A protein surface that mixes greasy side chains with polar and charged ones poses a chemical problem: a binder must cover the former without stranding the latter away from water. The site here was such a patch of helices and loops, on a putative response regulator receiver domain protein from Actinoplanes missouriensis, and the binder was a nanobody. All structures and binding outcomes below were predicted by computer rather than measured.

Target sequence: MLVVEDDVTMAETIRDGLALQCFTVDLRHDGAAGLSAASGDAYDVIVLDIMLPRIDGREVCRQLRERNVRTPILMLSATSPEDVTGDVLALGADDFLGKPFSFPVLVARLRALSQE

Starting nanobody: QVQLQESGGGLVQAGGSLRLSCAASGTTVSEVSTGWYRQAPGKEREFVATITSEGIIKYADSVKGRFTISRDNAKNTVYLQMNSLKPEDTAVYYCAVLELSEDILLYWGQGTQVTVSS

The predicted pose of the binder on its target:
């Protein structure tokens, strides 16, 4: 899977925790790097933070779907859901999870998305 | 409260073997995911192996077939048997434990040095 998160400490914690749950995780720390990595169709699921430098996560999701990349996308958001529910689903995201999140919930969501 | 104590590191010649131990306290290894990571100088920490509470095991491709992770519930200890060691395996090896709860509960040992001479 691919995780795109600009907070390096949080990204590494997510990667290390997911690795202990038998996921293979690649990290990217900005929207441009995330978009480039995800466009290669190498991943079974993408975790994508909305608040990213340069290209934000909504724009990454939009461009991936324009390029016909169908990899499941779980969006992470620290913002209240007023703009998350409608906007991210309309852009083609498959699920979302608010920060702070429960790690067991994250694992369960990712397993569900990667099996489909 | 959770404490992890690694042991078994040292100097070994290429082709040799070492067995690392991770003795846990403050948690029960059969109820958590336990794994090994390693970090060589100037490199990022990399995943080596995990054993989940359910007993599911995974290895990094670079060590598959050479390393074996195991768990002894009676001793509350996780082991990493390292065979056919290469100079590229030289690193500080860390034990890590993940308790699945509402928070991320990731605990680390202090690390044990493994040095493989050519």
């Amino acid at each position: 899977m691919l995780v795109v998160e600009d907070d390096v400490t949080m990204a590494e914690t997510i990667r290390d925790g997911l690795a202990l749950q038998c996921f293979t995780v690649d990290l990217r720390h900005d929207g441009a790097a995330g978009l480039s990595a995800a466009s290669g169709d190498a991943y079974d699921v993408i975790v994508l933070d909305i608040m990213l430098p340069r290209i934000d996560g909504r724009e990454v999701c939009r461009q991936l779907r324009e390029r016909n990349v169908r990899t499941p996308i779980l969006m992470l958001s620290a913002t209240s859901p007023e703009d998350v529910t409608g906007d991210v689903l309309a852009l083609g995201a498959d699920d979302f999870l608010g920060k702070p999140f429960s790690f067991p919930v994250l694992v369960a969501r990712l397993r569900a998305l990667s099996q489909e | 409260q959770v404490q992890l104590q690694e042991s078994g590191g040292g100097l070994v010649q290429a082709g040799g073997s070492l067995r690392l131990s991770c003795a846990a306290s403050g948690t029960t290894v059969s109820e958590v995911s336990t794994g090994w990571y390693r970090q060589a100088p100037g490199k990022e920490r990399e995943f080596v192996a995990t054993i989940t509470s359910e007993g599911i095991i995974k290895y990094a491709d670079s060590v598959k077939g050479r390393f074996t992770i195991s768990r002894d519930n009676a001793k509350n200890t996780v082991y990493l048997q390292m065979n056919s060691l290469k100079p590229e395996d030289t690193a500080v090896y860390y034990c890590a434990v993940l308790e699945l709860s509402e928070d991320i509960l990731l605990y680390w040992g202090q690390g044990t040095q493994v040095t493989v001479s050519s």

Numbering runs sequentially along each chain. Mutations were always in the nanobody, and target residues are marked as such. Each variant was built on and compared with the baseline, the best design up to that point.

## Variant 1: S33I/A96I/E102G

In CDR1, S33 packed on target L20 and hydrogen-bonded to target Q21. In CDR3, A96 grazed target L20 and E102 hydrogen-bonded to target S102. The variant was expected to be a much weaker binder, with no reliable docking. Two isoleucines may have crowded that leucine, and two side-chain hydrogen bonds were also given up.

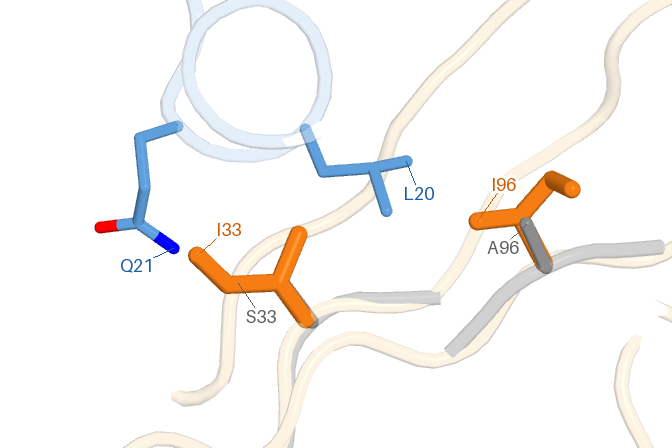
S33I and A96I laid onto the baseline pose near target L20 and Q21, with old side chains gray, new ones orange and target residues blue. The close-ups each come from a single predicted structure, whose polar contacts are dashed; the text counts only contacts that most of the models share.

## Variant 2: S33I/T52V/I104G

Besides S33, this changed T52 in CDR2, which brushed target L20 and C22, and I104 in CDR3, which lay against target T13 and F103. A much weaker binder was expected, and its placement was uncertain. Glycine cannot replace isoleucine's nonpolar surface, though S33I was again a suspect.

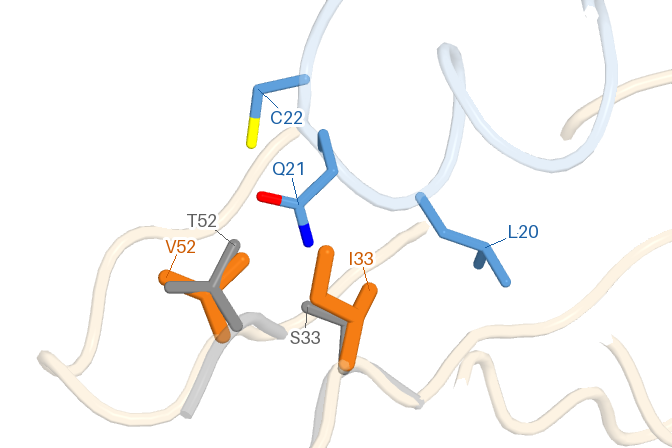
S33I and T52V overlaid on the baseline pose beside target L20, Q21 and C22.

## Variant 3: T50R/A96S/S101D

T50 in CDR2 packed on target L20 and hydrogen-bonded to its backbone. A96 only skimmed that leucine, as S101 did target S102, F103 and P104. The result was expected to bind much more weakly and had no dependable pose. A long, charged arginine plausibly did not fit threonine's place.

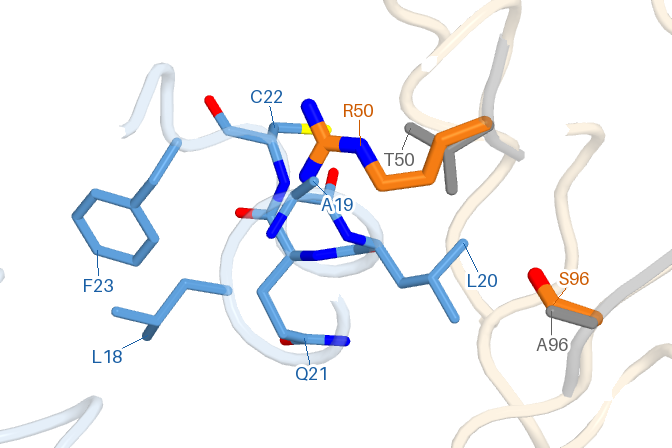
T50R and A96S on the baseline pose, with target A19, L20, Q21 and C22.

## Variant 4: S33L/I56L/L98I

S33 met target L20 and Q21, I56 in CDR2 grazed target C22, and L98 in CDR3 packed against target G17, L20, Q21 and F103. This combination was expected to be a far weaker binder, lacking a settled orientation. Bulk at 33 or altered branching at 98 could have disturbed the fit around target L20.

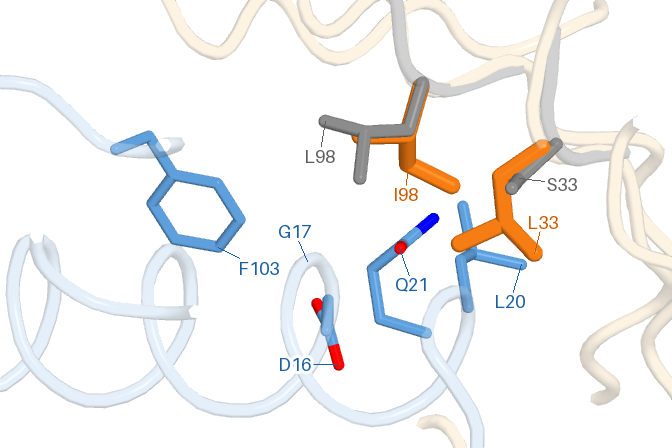
L98I and S33L superimposed on the baseline pose near target G17, L20, Q21 and F103.

## Variant 5: I56G/D103P/I104L

I56 lightly touched target C22, D103 made no lasting contact, and I104 covered target T13 and F103. The variant was expected to be a weaker binder. L104 kept target F103 but lost target T13, suggesting that side-chain shape mattered, although proline could also have bent the loop.

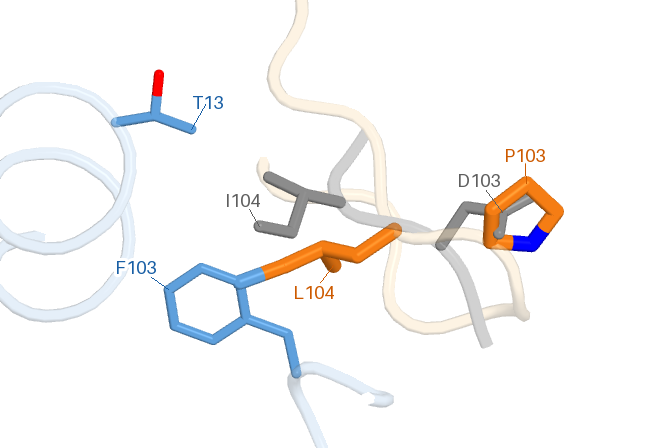
I104L and D103P with target T13 and F103.

## Variant 6: K58L

K58 in CDR2 rested on target C22 and hydrogen-bonded to target T24. With leucine there, a weaker binder was expected. The packing survived, but the hydrogen bond disappeared and framework E44 came near the like-charged target E12. In this setting, leucine apparently gained nothing to offset those costs.

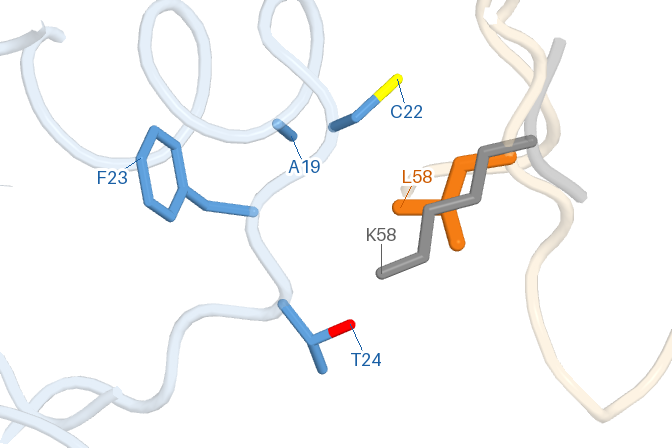
K58L beside target C22, F23 and T24.

## Variant 7: T34P/S101A/L106Y

T34 in CDR1 brushed target L20, S101 sat at the edge of target S102 to P104, and L106 in CDR3 packed on target D16. Much weaker binding was expected, and no convincing complex emerged. Proline may have distorted the backbone, or tyrosine may have been too large against the helix.

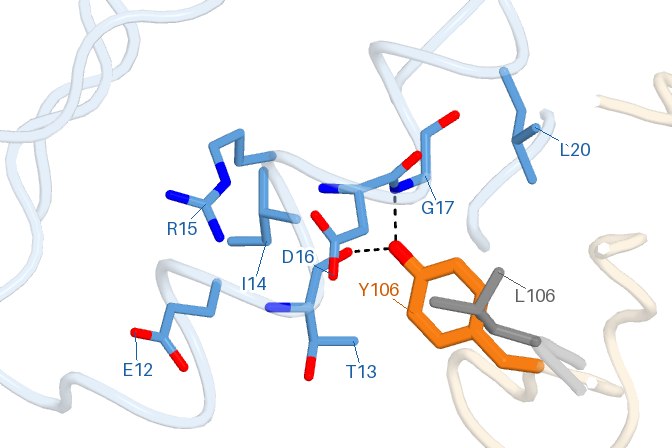
L106Y near target T13, D16, G17 and L20.

## Variant 8: S33F/G35S/L100T

S33 contacted target L20 and Q21, nearby G35 grazed target L20, and L100 in CDR3 leaned on target Q21 and F103. The variant was expected to be a much weaker binder and could not be placed reliably. Added bulk beside target L20 was one possible cause, and reduced nonpolar surface at 100 another.

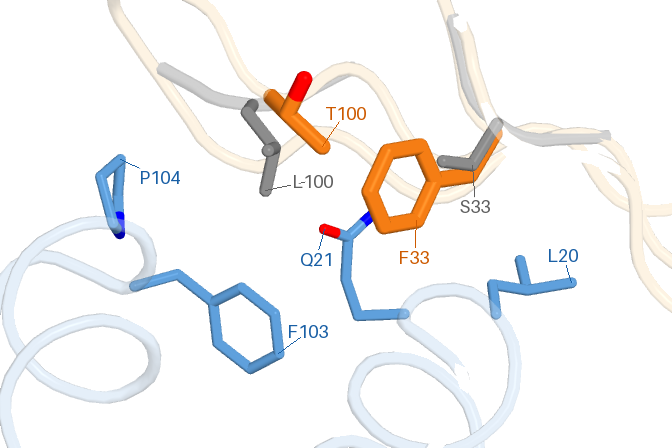
S33F and L100T laid onto the baseline pose with target L20, Q21, F103 and P104.

## Variant 9: G35L/L98I/E102D

G35 and L98 bordered target L20, the latter also meeting target G17, Q21 and F103, while E102 bonded to target S102. The expectation was a far weaker binder, with its pose in doubt. Leucine may have overfilled the space left by glycine, and the shorter aspartate may have fallen short of the serine.

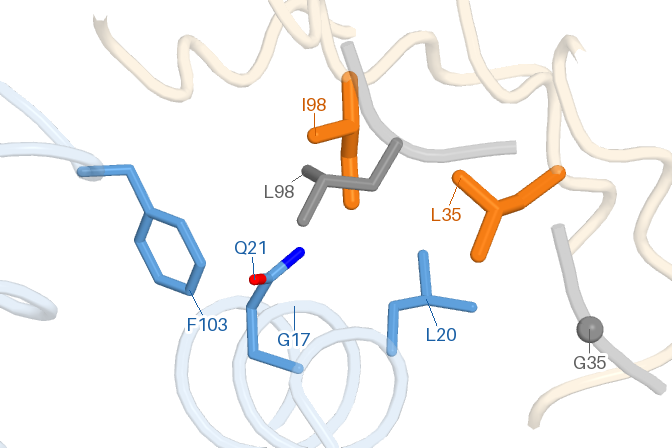
L98I and G35L near target G17, L20, Q21 and F103.

## Variant 10: S33G/S101T/L106R

S33 engaged target L20 and Q21, S101 skirted target S102 to P104, and L106 lay on target D16. This too was expected to bind much more weakly, without a trustworthy pose. Arginine might seem suited to an aspartate, but framework R45 already formed a salt bridge with target D16, so another positive charge may have added little while packing was lost.

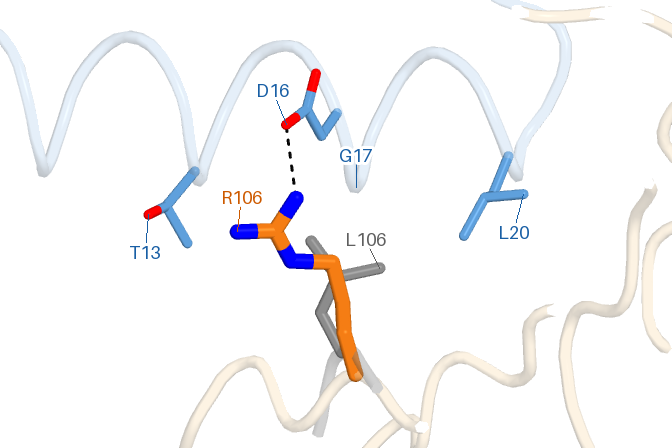
L106R with target T13, D16, G17 and L20.

## Variant 11: K58F/S101R/E102G

K58 contacted target C22 and T24, S101 was peripheral, and E102 hydrogen-bonded to target S102. A weaker binder was expected. F58 still packed on target C22, but R101 and G102 made no steady contact, and I104 slipped off target T13. Losing both hydrogen bonds probably contributed.

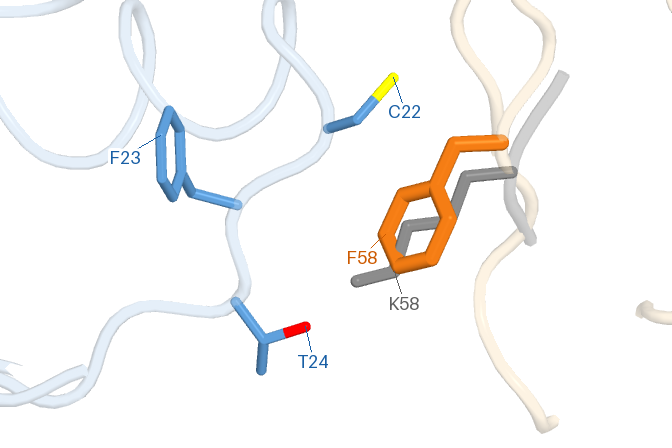
K58F beside target C22, F23 and T24.

## Variant 12: L106I

L106 packed against target D16. Its isomer was expected to give a stronger binder, and L106I entered the baseline. I106 touched the same aspartate, so the contacts did not explain the gain. Branching nearer the backbone may have steadied this end of CDR3.

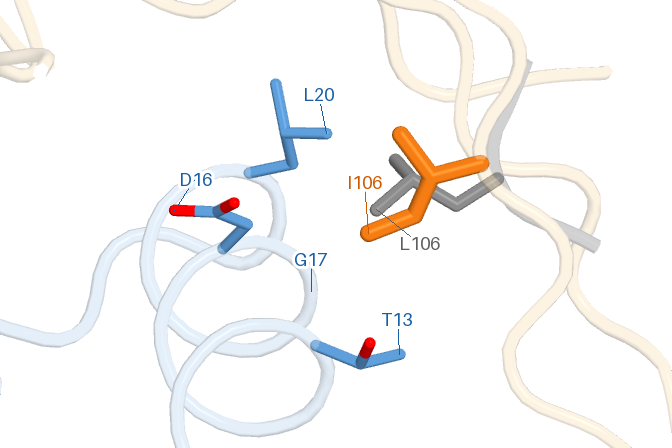
L106I near target T13, D16, G17 and L20.

## Variant 13: I56M/L98T/S101V

In the new baseline, I56 packed on target C22, L98 on target G17, L20, Q21 and F103, and S101 grazed target F103 and P104. The variant was expected to bind about equally well and was not kept. M56 and V101 preserved their predecessors' contacts. T98 retained only target L20, while L100 gained packing on target Q21 and V107, perhaps compensating.

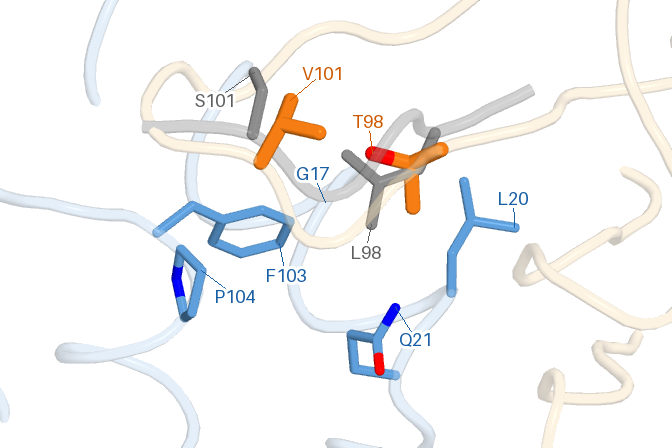
L98T and S101V with target G17, L20, Q21, F103 and P104.

## Variant 14: S33A/T52N/K58L

S33 packed on target L20 and hydrogen-bonded to its backbone and to target Q21. T52 brushed target L20 and C22, and K58 now only packed on target C22. Together the mutations were expected to make a stronger binder, and all were carried forward.

A33 stayed on target L20, N52 packed on target C22, and L58 reached both target C22 and F23. Broader coverage of this loop may have outweighed losing the serine's hydrogen bonds and a salt bridge between E44 and target R15. K58L had fared differently alone, so its value probably depended on its surroundings.

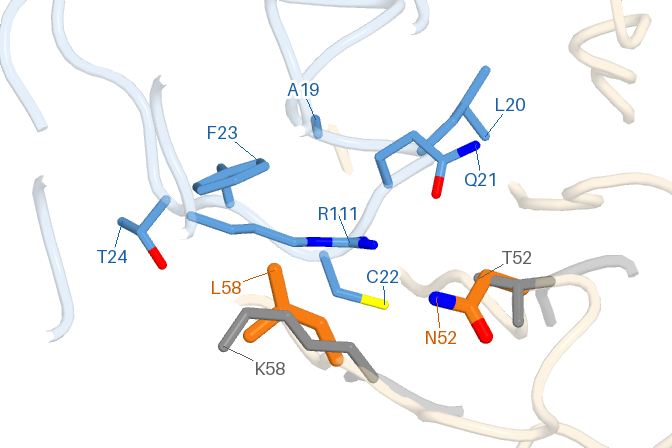
K58L and T52N near target L20, Q21, C22, F23 and T24.

## Variant 15: T50I

T50 hydrogen-bonded to the backbone of target L20 and packed on target L20 and C22. This single change was expected to yield a much weaker binder, with no credible pose. Isoleucine shares threonine's branching but is larger and lacks the hydroxyl. Together with the T50R variant, this suggested a need for a compact hydrogen-bonding side chain.

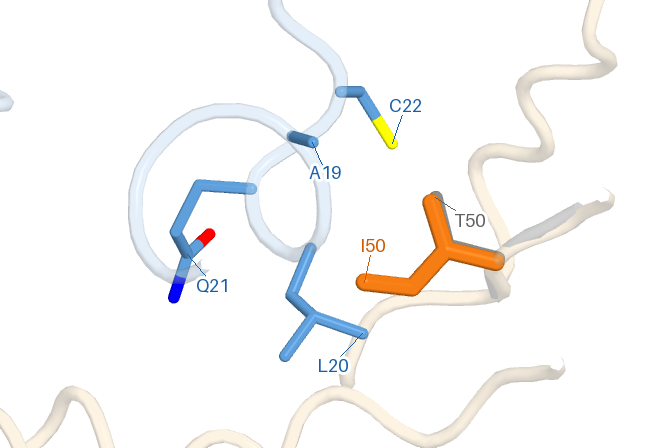
T50I overlaid on the baseline pose with target A19, L20, Q21 and C22.

## Variant 16: A33T/L58I/L98H

A33 touched target L20, L58 covered target C22 and F23, and L98 met target L20, Q21 and F103. The variant was expected to be a far weaker binder and found no clear placement. Extra bulk at 33 or a polar ring at 98 may have disrupted packing, though L58I could not be excluded.

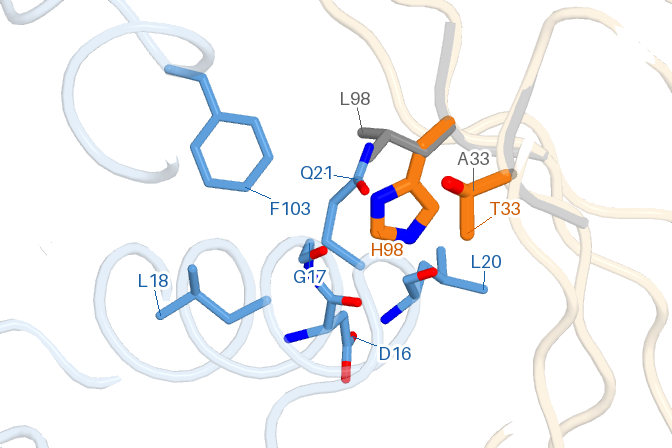
L98H and A33T laid onto the baseline pose near target G17, L20, Q21 and F103.

## Variant 17: V32S/I56M/S101V

V32 in CDR1 had no steady contact, I56 packed on target C22, and S101 skimmed target F103 and P104. A stronger binder was expected, and this became the baseline. M56 reached target R111 as well as C22, and N52 gained a hydrogen bond to target Q21, while S32 and V101 added no contacts. Methionine's flexible length may have helped, but no mutation was tested alone.

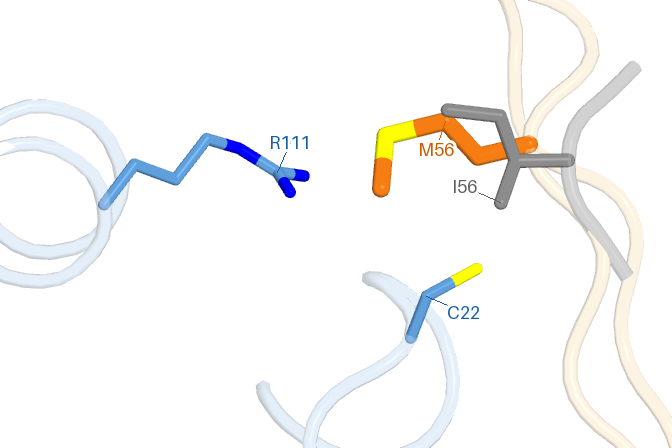
I56M with target C22 and R111.

## Variant 18: L58V/E102D/I104V

L58 lay on target C22 and F23, and I104 on target T13, I14 and F103. E102 hydrogen-bonded to target S102 and, backbone to backbone, to target F103. With all three shortened, a much weaker binder was expected, and the baseline stood.

V58 kept only target C22, while D102 and V104 lost steady contact. Framework W108 gained packing on target D16, but N52, M56 and A96 lost their holds on target Q21, R111 and L20, respectively. Similar chemistry apparently could not make up for shorter reach.

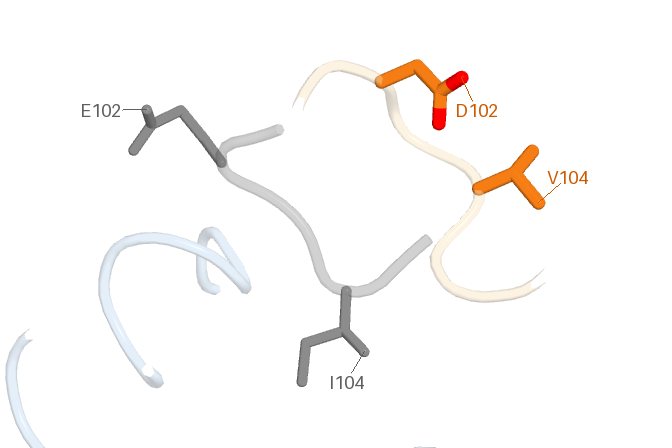
I104V and E102D, with the earlier binder laid onto the new pose and no target residue close enough to draw.

## What this target wants

The best design was variant 17, carrying V32S/S33A/T52N/I56M/K58L/S101V/L106I. It had a confidently modelled interface and was expected to be a much stronger binder than the starting nanobody.

Final nanobody: QVQLQESGGGLVQAGGSLRLSCAASGTTVSESATGWYRQAPGKEREFVATINSEGMILYADSVKGRFTISRDNAKNTVYLQMNSLKPEDTAVYYCAVLELVEDILIYWGQGTQVTVSS

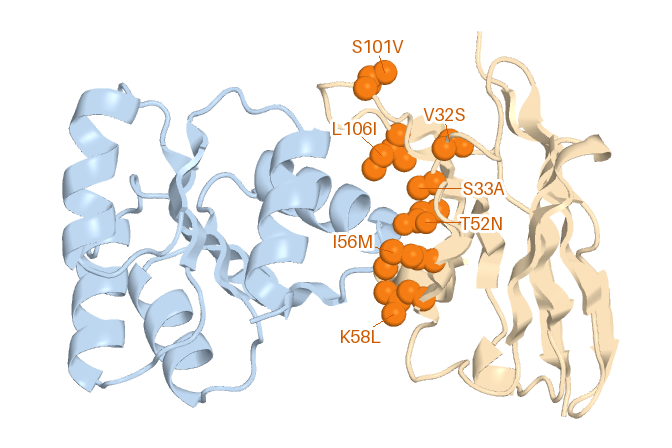
The whole final complex, with the target pale blue, the binder pale orange and side chains that differ from the start as orange spheres.

The predictions favored a close enclosure of target L20 by A33, Y37, T50, A96, L98 and I106, with F47 on neighboring target A19. Small residues suited position 33, threonine suited 50, and isoleucine beat leucine at 106. Around this center they favored nonpolar side chains with enough reach: M56 and L58 over the target C22 loop, and L98 and I104 against target F103.

The favored polar contacts were T50 to the backbone of target L20, N52 to target Q21, E102 to target S102 and F103, and Y37 and R45 to target D16.

The clearest thing to avoid was losing T50. The predictions also disfavored variants that added bulk at 33 or 35 or shortened 102 or 104, although those changes always came with others and their individual costs remained uncertain.